Interviewer: The target is an RCK N-terminal domain-containing protein from Halobacteriales, possibly just one domain of it. Its sequence is: MHIIIVGAGDVGPPLLGLATQSGDDVVVIEQDETQAQAIANNYDCMILNADARRRSVLKEAGAGRANTLITTTQMDAINFFVCMLGSELDIPNISSVLHRVEHHELFSKMGVNVMESPHHLAANALYRTAQHPPIKGYMKIQGGAEVF

The starting design is a 74-residue minibinder: SLEDLVQDLIPLLPRATDVDNPNDLKATVEARIREYRARALARASSDEQARKVDAQLKNIEAFFEEVVDALEAA

Where does it sit?

Designer: Its first and third helices lie against a mostly helical site, where target residues F80, F81, M84, L106 and M110 form a nonpolar patch bordered by charges. The structures are computed rather than measured, so every effect on binding is a prediction.

Interviewer: We'll call the best design so far the reference. The first step makes replacements Q56R and A70V in binder helix 3. Q56 has no stable contact, while A70 hydrogen-bonds through its backbone to target R53. Does this compromise recognition?

Designer: No, predicted recognition improves, and both carry forward. R56 forms a salt bridge with target E105. V70 keeps the backbone bond and adds packing against target A77 and I78. Either the charge pairing or the added nonpolar contact could be responsible.

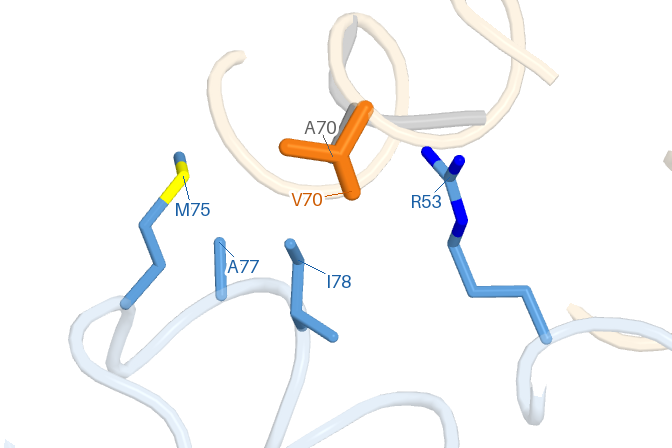
A70V beside target R53, M75, A77 and I78, with the old side chain gray, the new one orange and target residues blue. The close-ups each come from a single predicted structure, whose polar contacts are dashed; only those that persist from model to model count as bonds in the text.

Interviewer: Next come L71M and A73S in helix 3. L71 rests on target F81, and A73 grazes target R53. Is the variant tighter or looser?

Designer: Tighter in the prediction, so it becomes the reference. M71 stays on target F81, and S73 hydrogen-bonds to target R53, though helix 1 loses some packing. The new hydroxyl may help, as may methionine's flexibility.

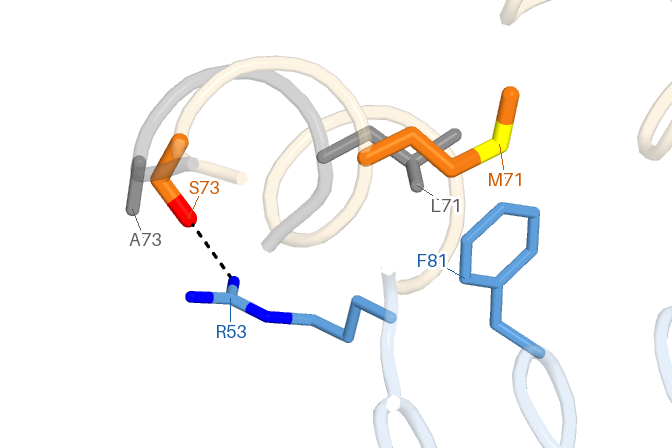
L71M and A73S with target R53 and F81.

Interviewer: E3 in helix 1 lies against target K109, and the terminal A74 against target R53. Following E3Q and A74L, how does the binder compare?

Designer: It is predicted to bind comparably, so the reference stands. Q3 still meets target K109, and L74 extends to target R54. Extra contact with this charged loop apparently adds little.

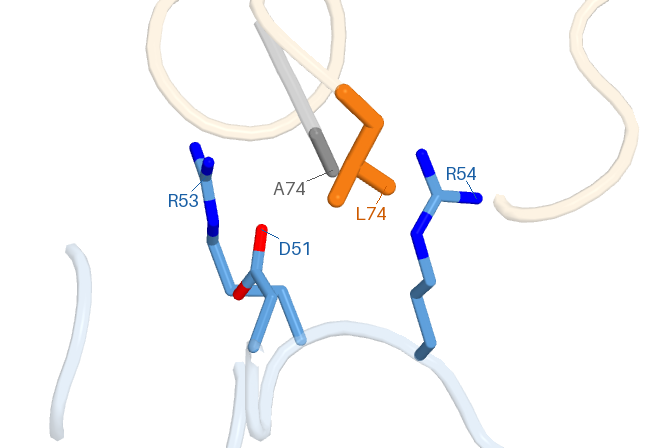
A74L with target D51, R53 and R54.

Interviewer: In helix 1, I10 touches target K109 and M110, and P14 touches target M84. In helix 3, V67 sits on target A77 and F80. Give me a call on I10W, P14F and V67M: keep, cut or indifferent?

Designer: Cut; modelled binding worsens. W10 moves to target F81, M84, L85 and E88, hydrogen-bonding to the glutamate. F14 meets target R55 and L85, and M67 adds target F81. The bulky rings may push helix 1 out of a better fit, though no single replacement can be blamed.

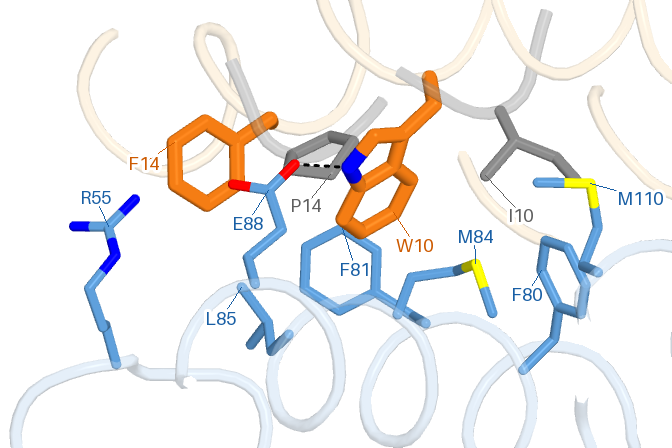
I10W and P14F with target R55, F80, F81, M84, L85, E88 and M110.

Interviewer: The reference still has E3 on target K109 and P14 on target M84. Characterise the outcome of E3G with P14R.

Designer: Improved binding is predicted, and both are kept. G3 only brushes the target. R14 lies along target M84 and E88 and hydrogen-bonds to target S87, while binder D18 gains a salt bridge with target R55. Arginine plausibly suits this border, with a hydrocarbon stem for the methionine and a polar tip for its neighbours, but the glycine may contribute too.

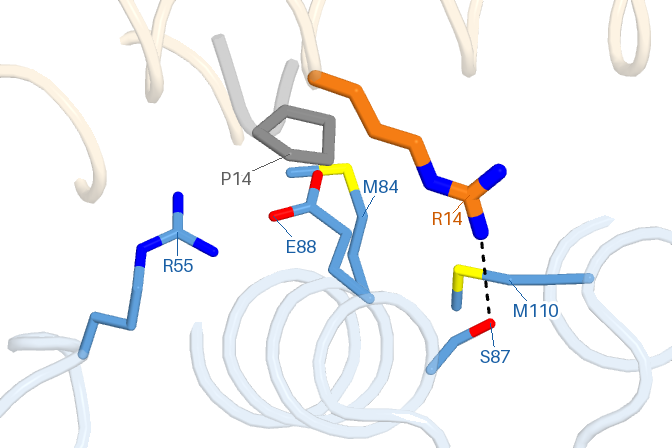
P14R with target R55, M84, S87, E88 and M110.

Interviewer: Also in helix 1, Q7 skims target K109, and R15 has no lasting contact. Do Q7L and R15E compromise recognition?

Designer: No, computed recognition is unaffected, and neither is adopted. L7 settles against target K109, while E15 stays off the interface. Leucine can lean on a lysine's carbon chain, but that seems to count for little here.

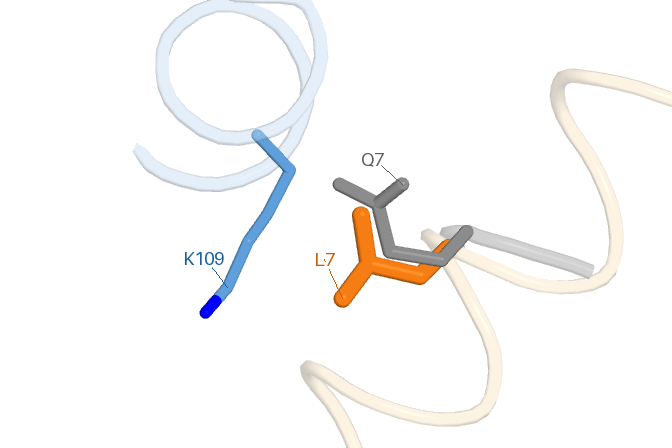
Q7L with target K109.

Interviewer: Another step combines Q7L with D8N in helix 1 and N59T in helix 3. Of the old residues, only Q7 reaches the target, lightly, at K109. Tighter or looser?

Designer: Neither; predicted affinity matches the reference, which stays. L7 again meets target K109, T59 touches target E102, and N8 makes no steady contact. These additions may be too peripheral to matter.

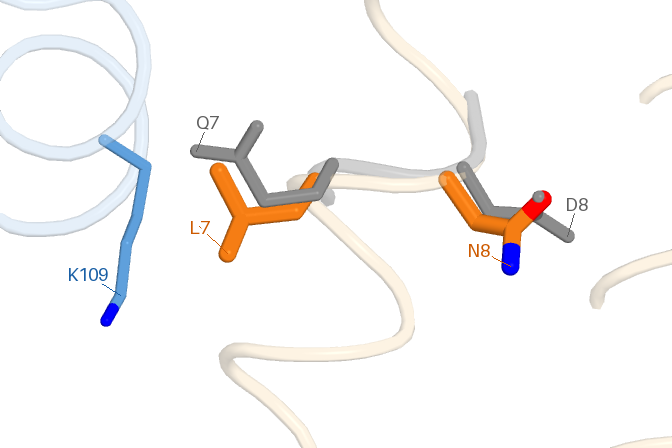
Q7L and D8N with target K109.

Interviewer: V70 has its backbone bond to target R53 and packs against target R53, A77, I78 and F81. A74 also touches that arginine. How does the binder compare after V70R and A74S?

Designer: It is expected to bind worse, so both are dropped. R70 keeps the backbone bond, but its packing shifts to target M75 and I78, and S74 loses contact. Valine probably fills this nonpolar spot better, and a positive charge near target R53 may be unwelcome. The loss at position 74 could also matter.

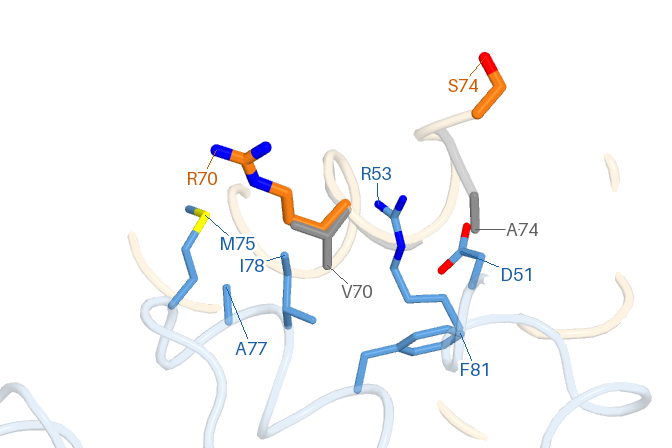
V70R and A74S with target D51, R53, M75, A77, I78 and F81.

Interviewer: In helix 1, V6 contacts target L106 and K109, and Q7 grazes that lysine. P22, in a binder loop, has no stable contact. Keep, cut or indifferent on V6I, Q7L and P22F?

Designer: Keep all three; predicted binding improves. I6 retains valine's contacts and adds target E105, L7 rests on target K109, and F22 stays clear of the target. Binder T17 loses a hydrogen bond to target R55. Since earlier steps containing Q7L are flat, the slightly larger isoleucine is a plausible cause, though an indirect effect of F22 is possible.

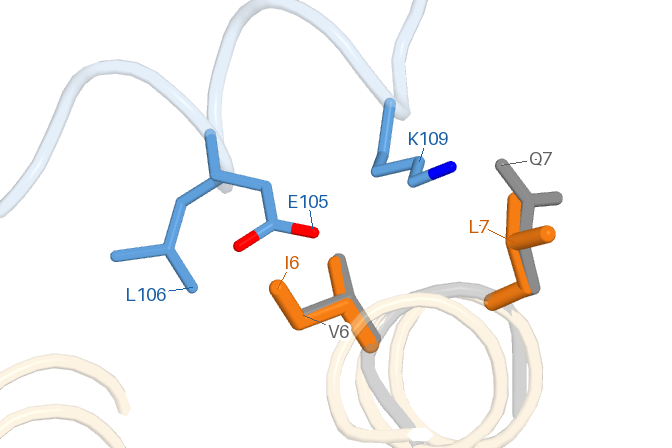
V6I and Q7L with target E105, L106 and K109.

Interviewer: In helix 3, L57 has no steady contact, and E66 just reaches target A77 and R100. What is the outcome of L57M with E66Q?

Designer: Impaired binding in the model, so the reference holds. M57 remains off the interface, and Q66 brushes only target A77. Binder L7 and I10 lose their packing on target K109 and F80, respectively. The local contacts don't explain this well; the helices may shift subtly.

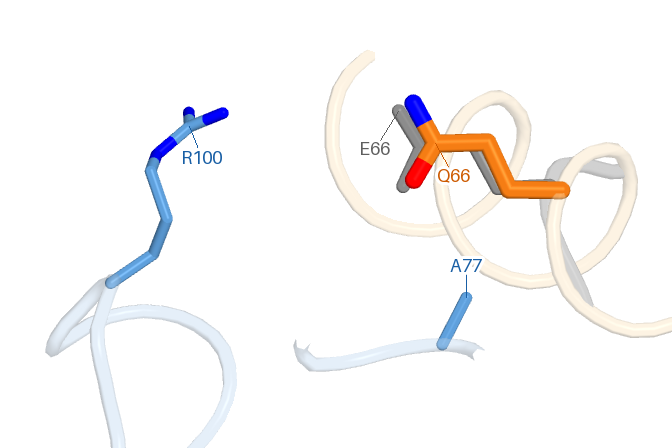
E66Q with target A77 and R100.

Interviewer: T17 in helix 1 leans on target F81, and N59 now skims target E102. Do T17N and N59T compromise recognition?

Designer: No, it is predicted to be unaffected, and neither carries forward. N17 leaves target F81 and grazes target R55, T59 packs against target E102, and binder D18 loses its salt bridge. Binder V70 picks up target R53 and F81, so gains may offset losses.

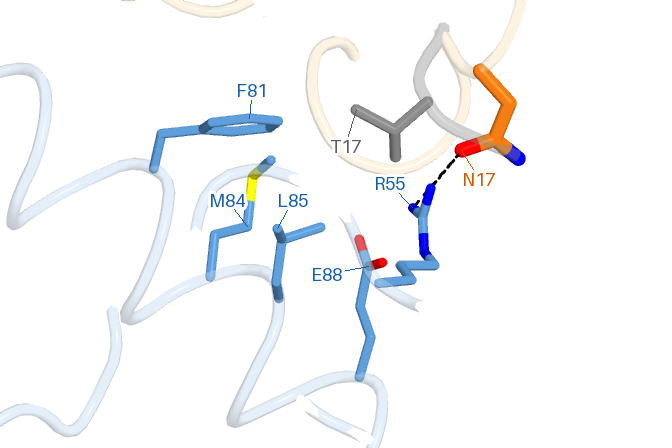
T17N with target R55, F81, M84, L85 and E88.

Interviewer: L2 in helix 1 lightly touches target E105. F63 in helix 3 sits among target D76, A77, F80, H103, L106 and F107. Is the variant with L2W and F63W tighter or looser?

Designer: Far looser, by prediction, and it is discarded. W2 remains marginal, and W63 has the same neighbours as before, but binder F64 comes off target F80. I suspect the pocket fits phenylalanine and is crowded by tryptophan, although L2W may share the blame. Having the same neighbours need not mean fitting equally well.

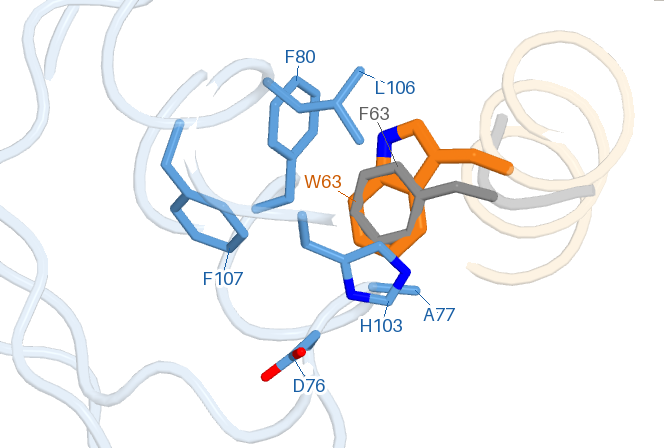
F63W with target D76, A77, F80, H103, L106 and F107.

Interviewer: G3 grazes target E105 and K109. R14 lies on target M84, hydrogen-bonds to target S87 and now forms a salt bridge with target E88. How does the binder compare following G3Y and R14Q?

Designer: Its computed binding is much worse, so neither stays. Y3 packs against target K109, while Q14 retains only target M84. Shorter and uncharged, glutamine gives up arginine's polar contacts. That is a likely cost, though tyrosine's bulk could be another.

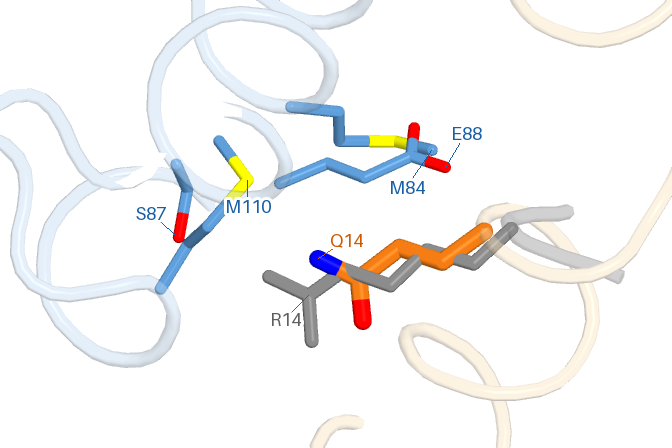
R14Q with target M84, S87, E88 and M110.

Interviewer: R15 still has no stable contact, and N59 only brushes target E102. What's your call on R15E with N59T?

Designer: Indifferent; modelled binding is flat, and the reference is unchanged. T59 rests on target E102, and E15 finds no partner. Reversing this charge probably matters little because it lies outside the interface.

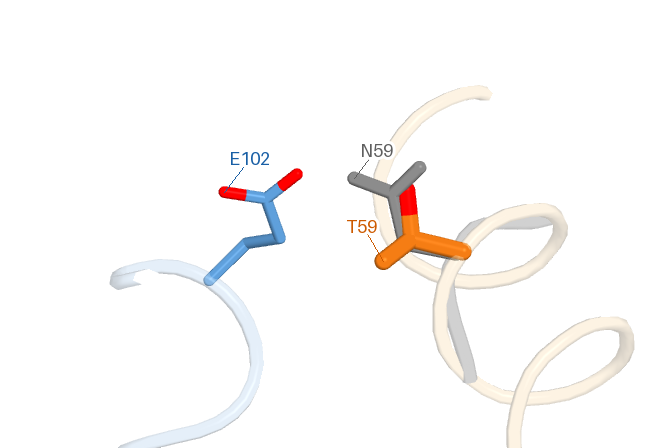
N59T with target E102.

Interviewer: N21 and S45 sit in binder loops without steady contacts, and E66 skims target A77 and R100. Characterise N21D, S45G and E66Q together.

Designer: Unchanged binding is predicted, so none is retained. The loop residues stay off the target, Q66 grazes target A77, binder D18 loses its salt bridge, and binder V70 gains packing. E66Q is tolerated here, which suggests that the earlier decline comes from L57M or from that pairing.

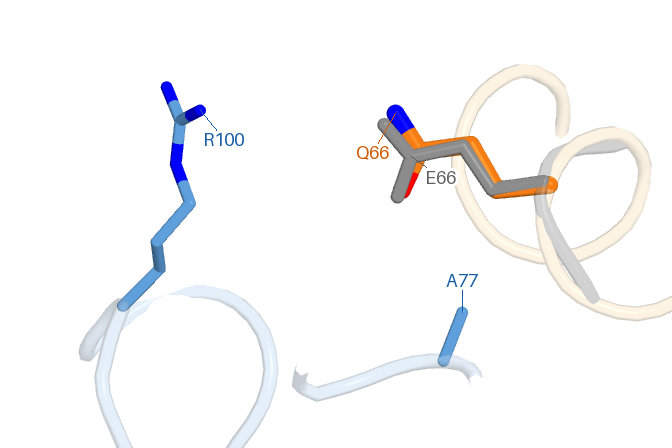
E66Q with target A77 and R100.

Interviewer: R14 engages target M84, S87 and E88, and F63 fills the pocket around target F80, H103 and L106. Do R14D and F63A compromise recognition?

Designer: Yes, predicted recognition is severely compromised, and the reference stays. The variant can't be placed reliably on the target, so its contacts are unknown. Alanine would presumably leave the pocket empty, and aspartate could repel target E88, but these effects can't be separated.

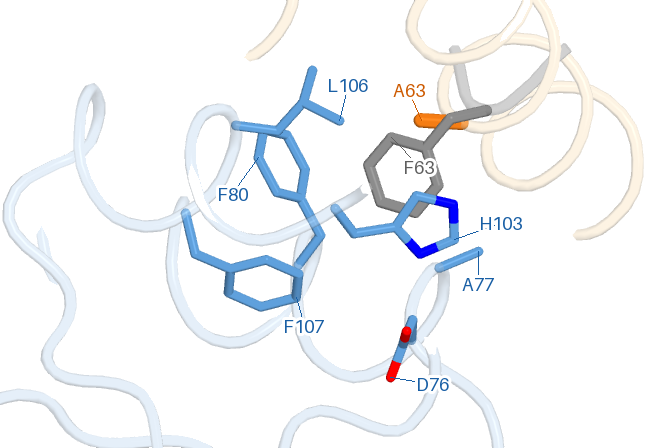
F63A, laid onto the earlier design's pose, with target D76, A77, F80, H103, L106 and F107.

Interviewer: Which design is best overall?

Designer: The one carrying E3G, V6I, Q7L, P14R, P22F, Q56R, A70V, L71M and A73S. It is predicted to bind far better than the start, with a confidently modelled interface. Its sequence is: SLGDLILDLIPLLRRATDVDNFNDLKATVEARIREYRARALARASSDEQARKVDARLKNIEAFFEEVVDVMESA

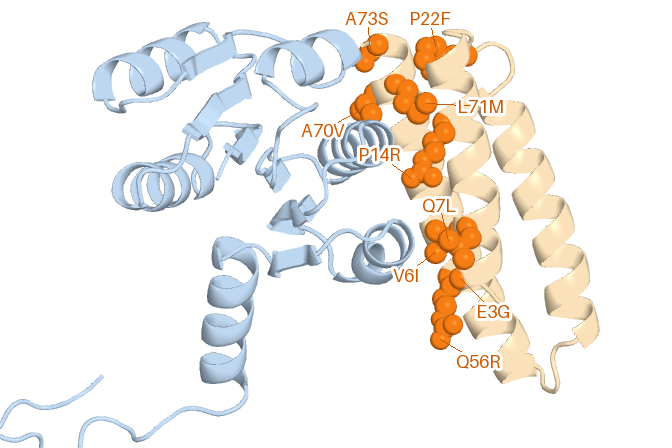
The whole final complex, with the target pale blue, the binder pale orange and side chains that differ from the start as orange spheres.

Interviewer: So what does this target want from a binder?

Designer: The predictions favor a closely fitted nonpolar centre with polar partners at its edges, though grouped replacements make each assignment an inference. On helix 3, that means phenylalanine at 63 in the pocket by target F80 and H103, supported by nonpolar I60, F64 and V67. Valine at 70 covers target A77 and I78, and methionine at 71 meets target F81. On helix 1, aliphatic residues at 6, 10 and 13 cover target L106, M110 and M84.

At the edges, the predictions favor arginine at 14 for target S87 and E88, and hydrogen bonds to target R53 from serine at 73 and the backbone at 70. Extra contact with target E102 or R54 shows no clear benefit. They disfavor designs that enlarge or shrink binder F63, replace R14 with glutamine or aspartate, put arginine at 70, or crowd positions 10 and 14 with aromatic rings.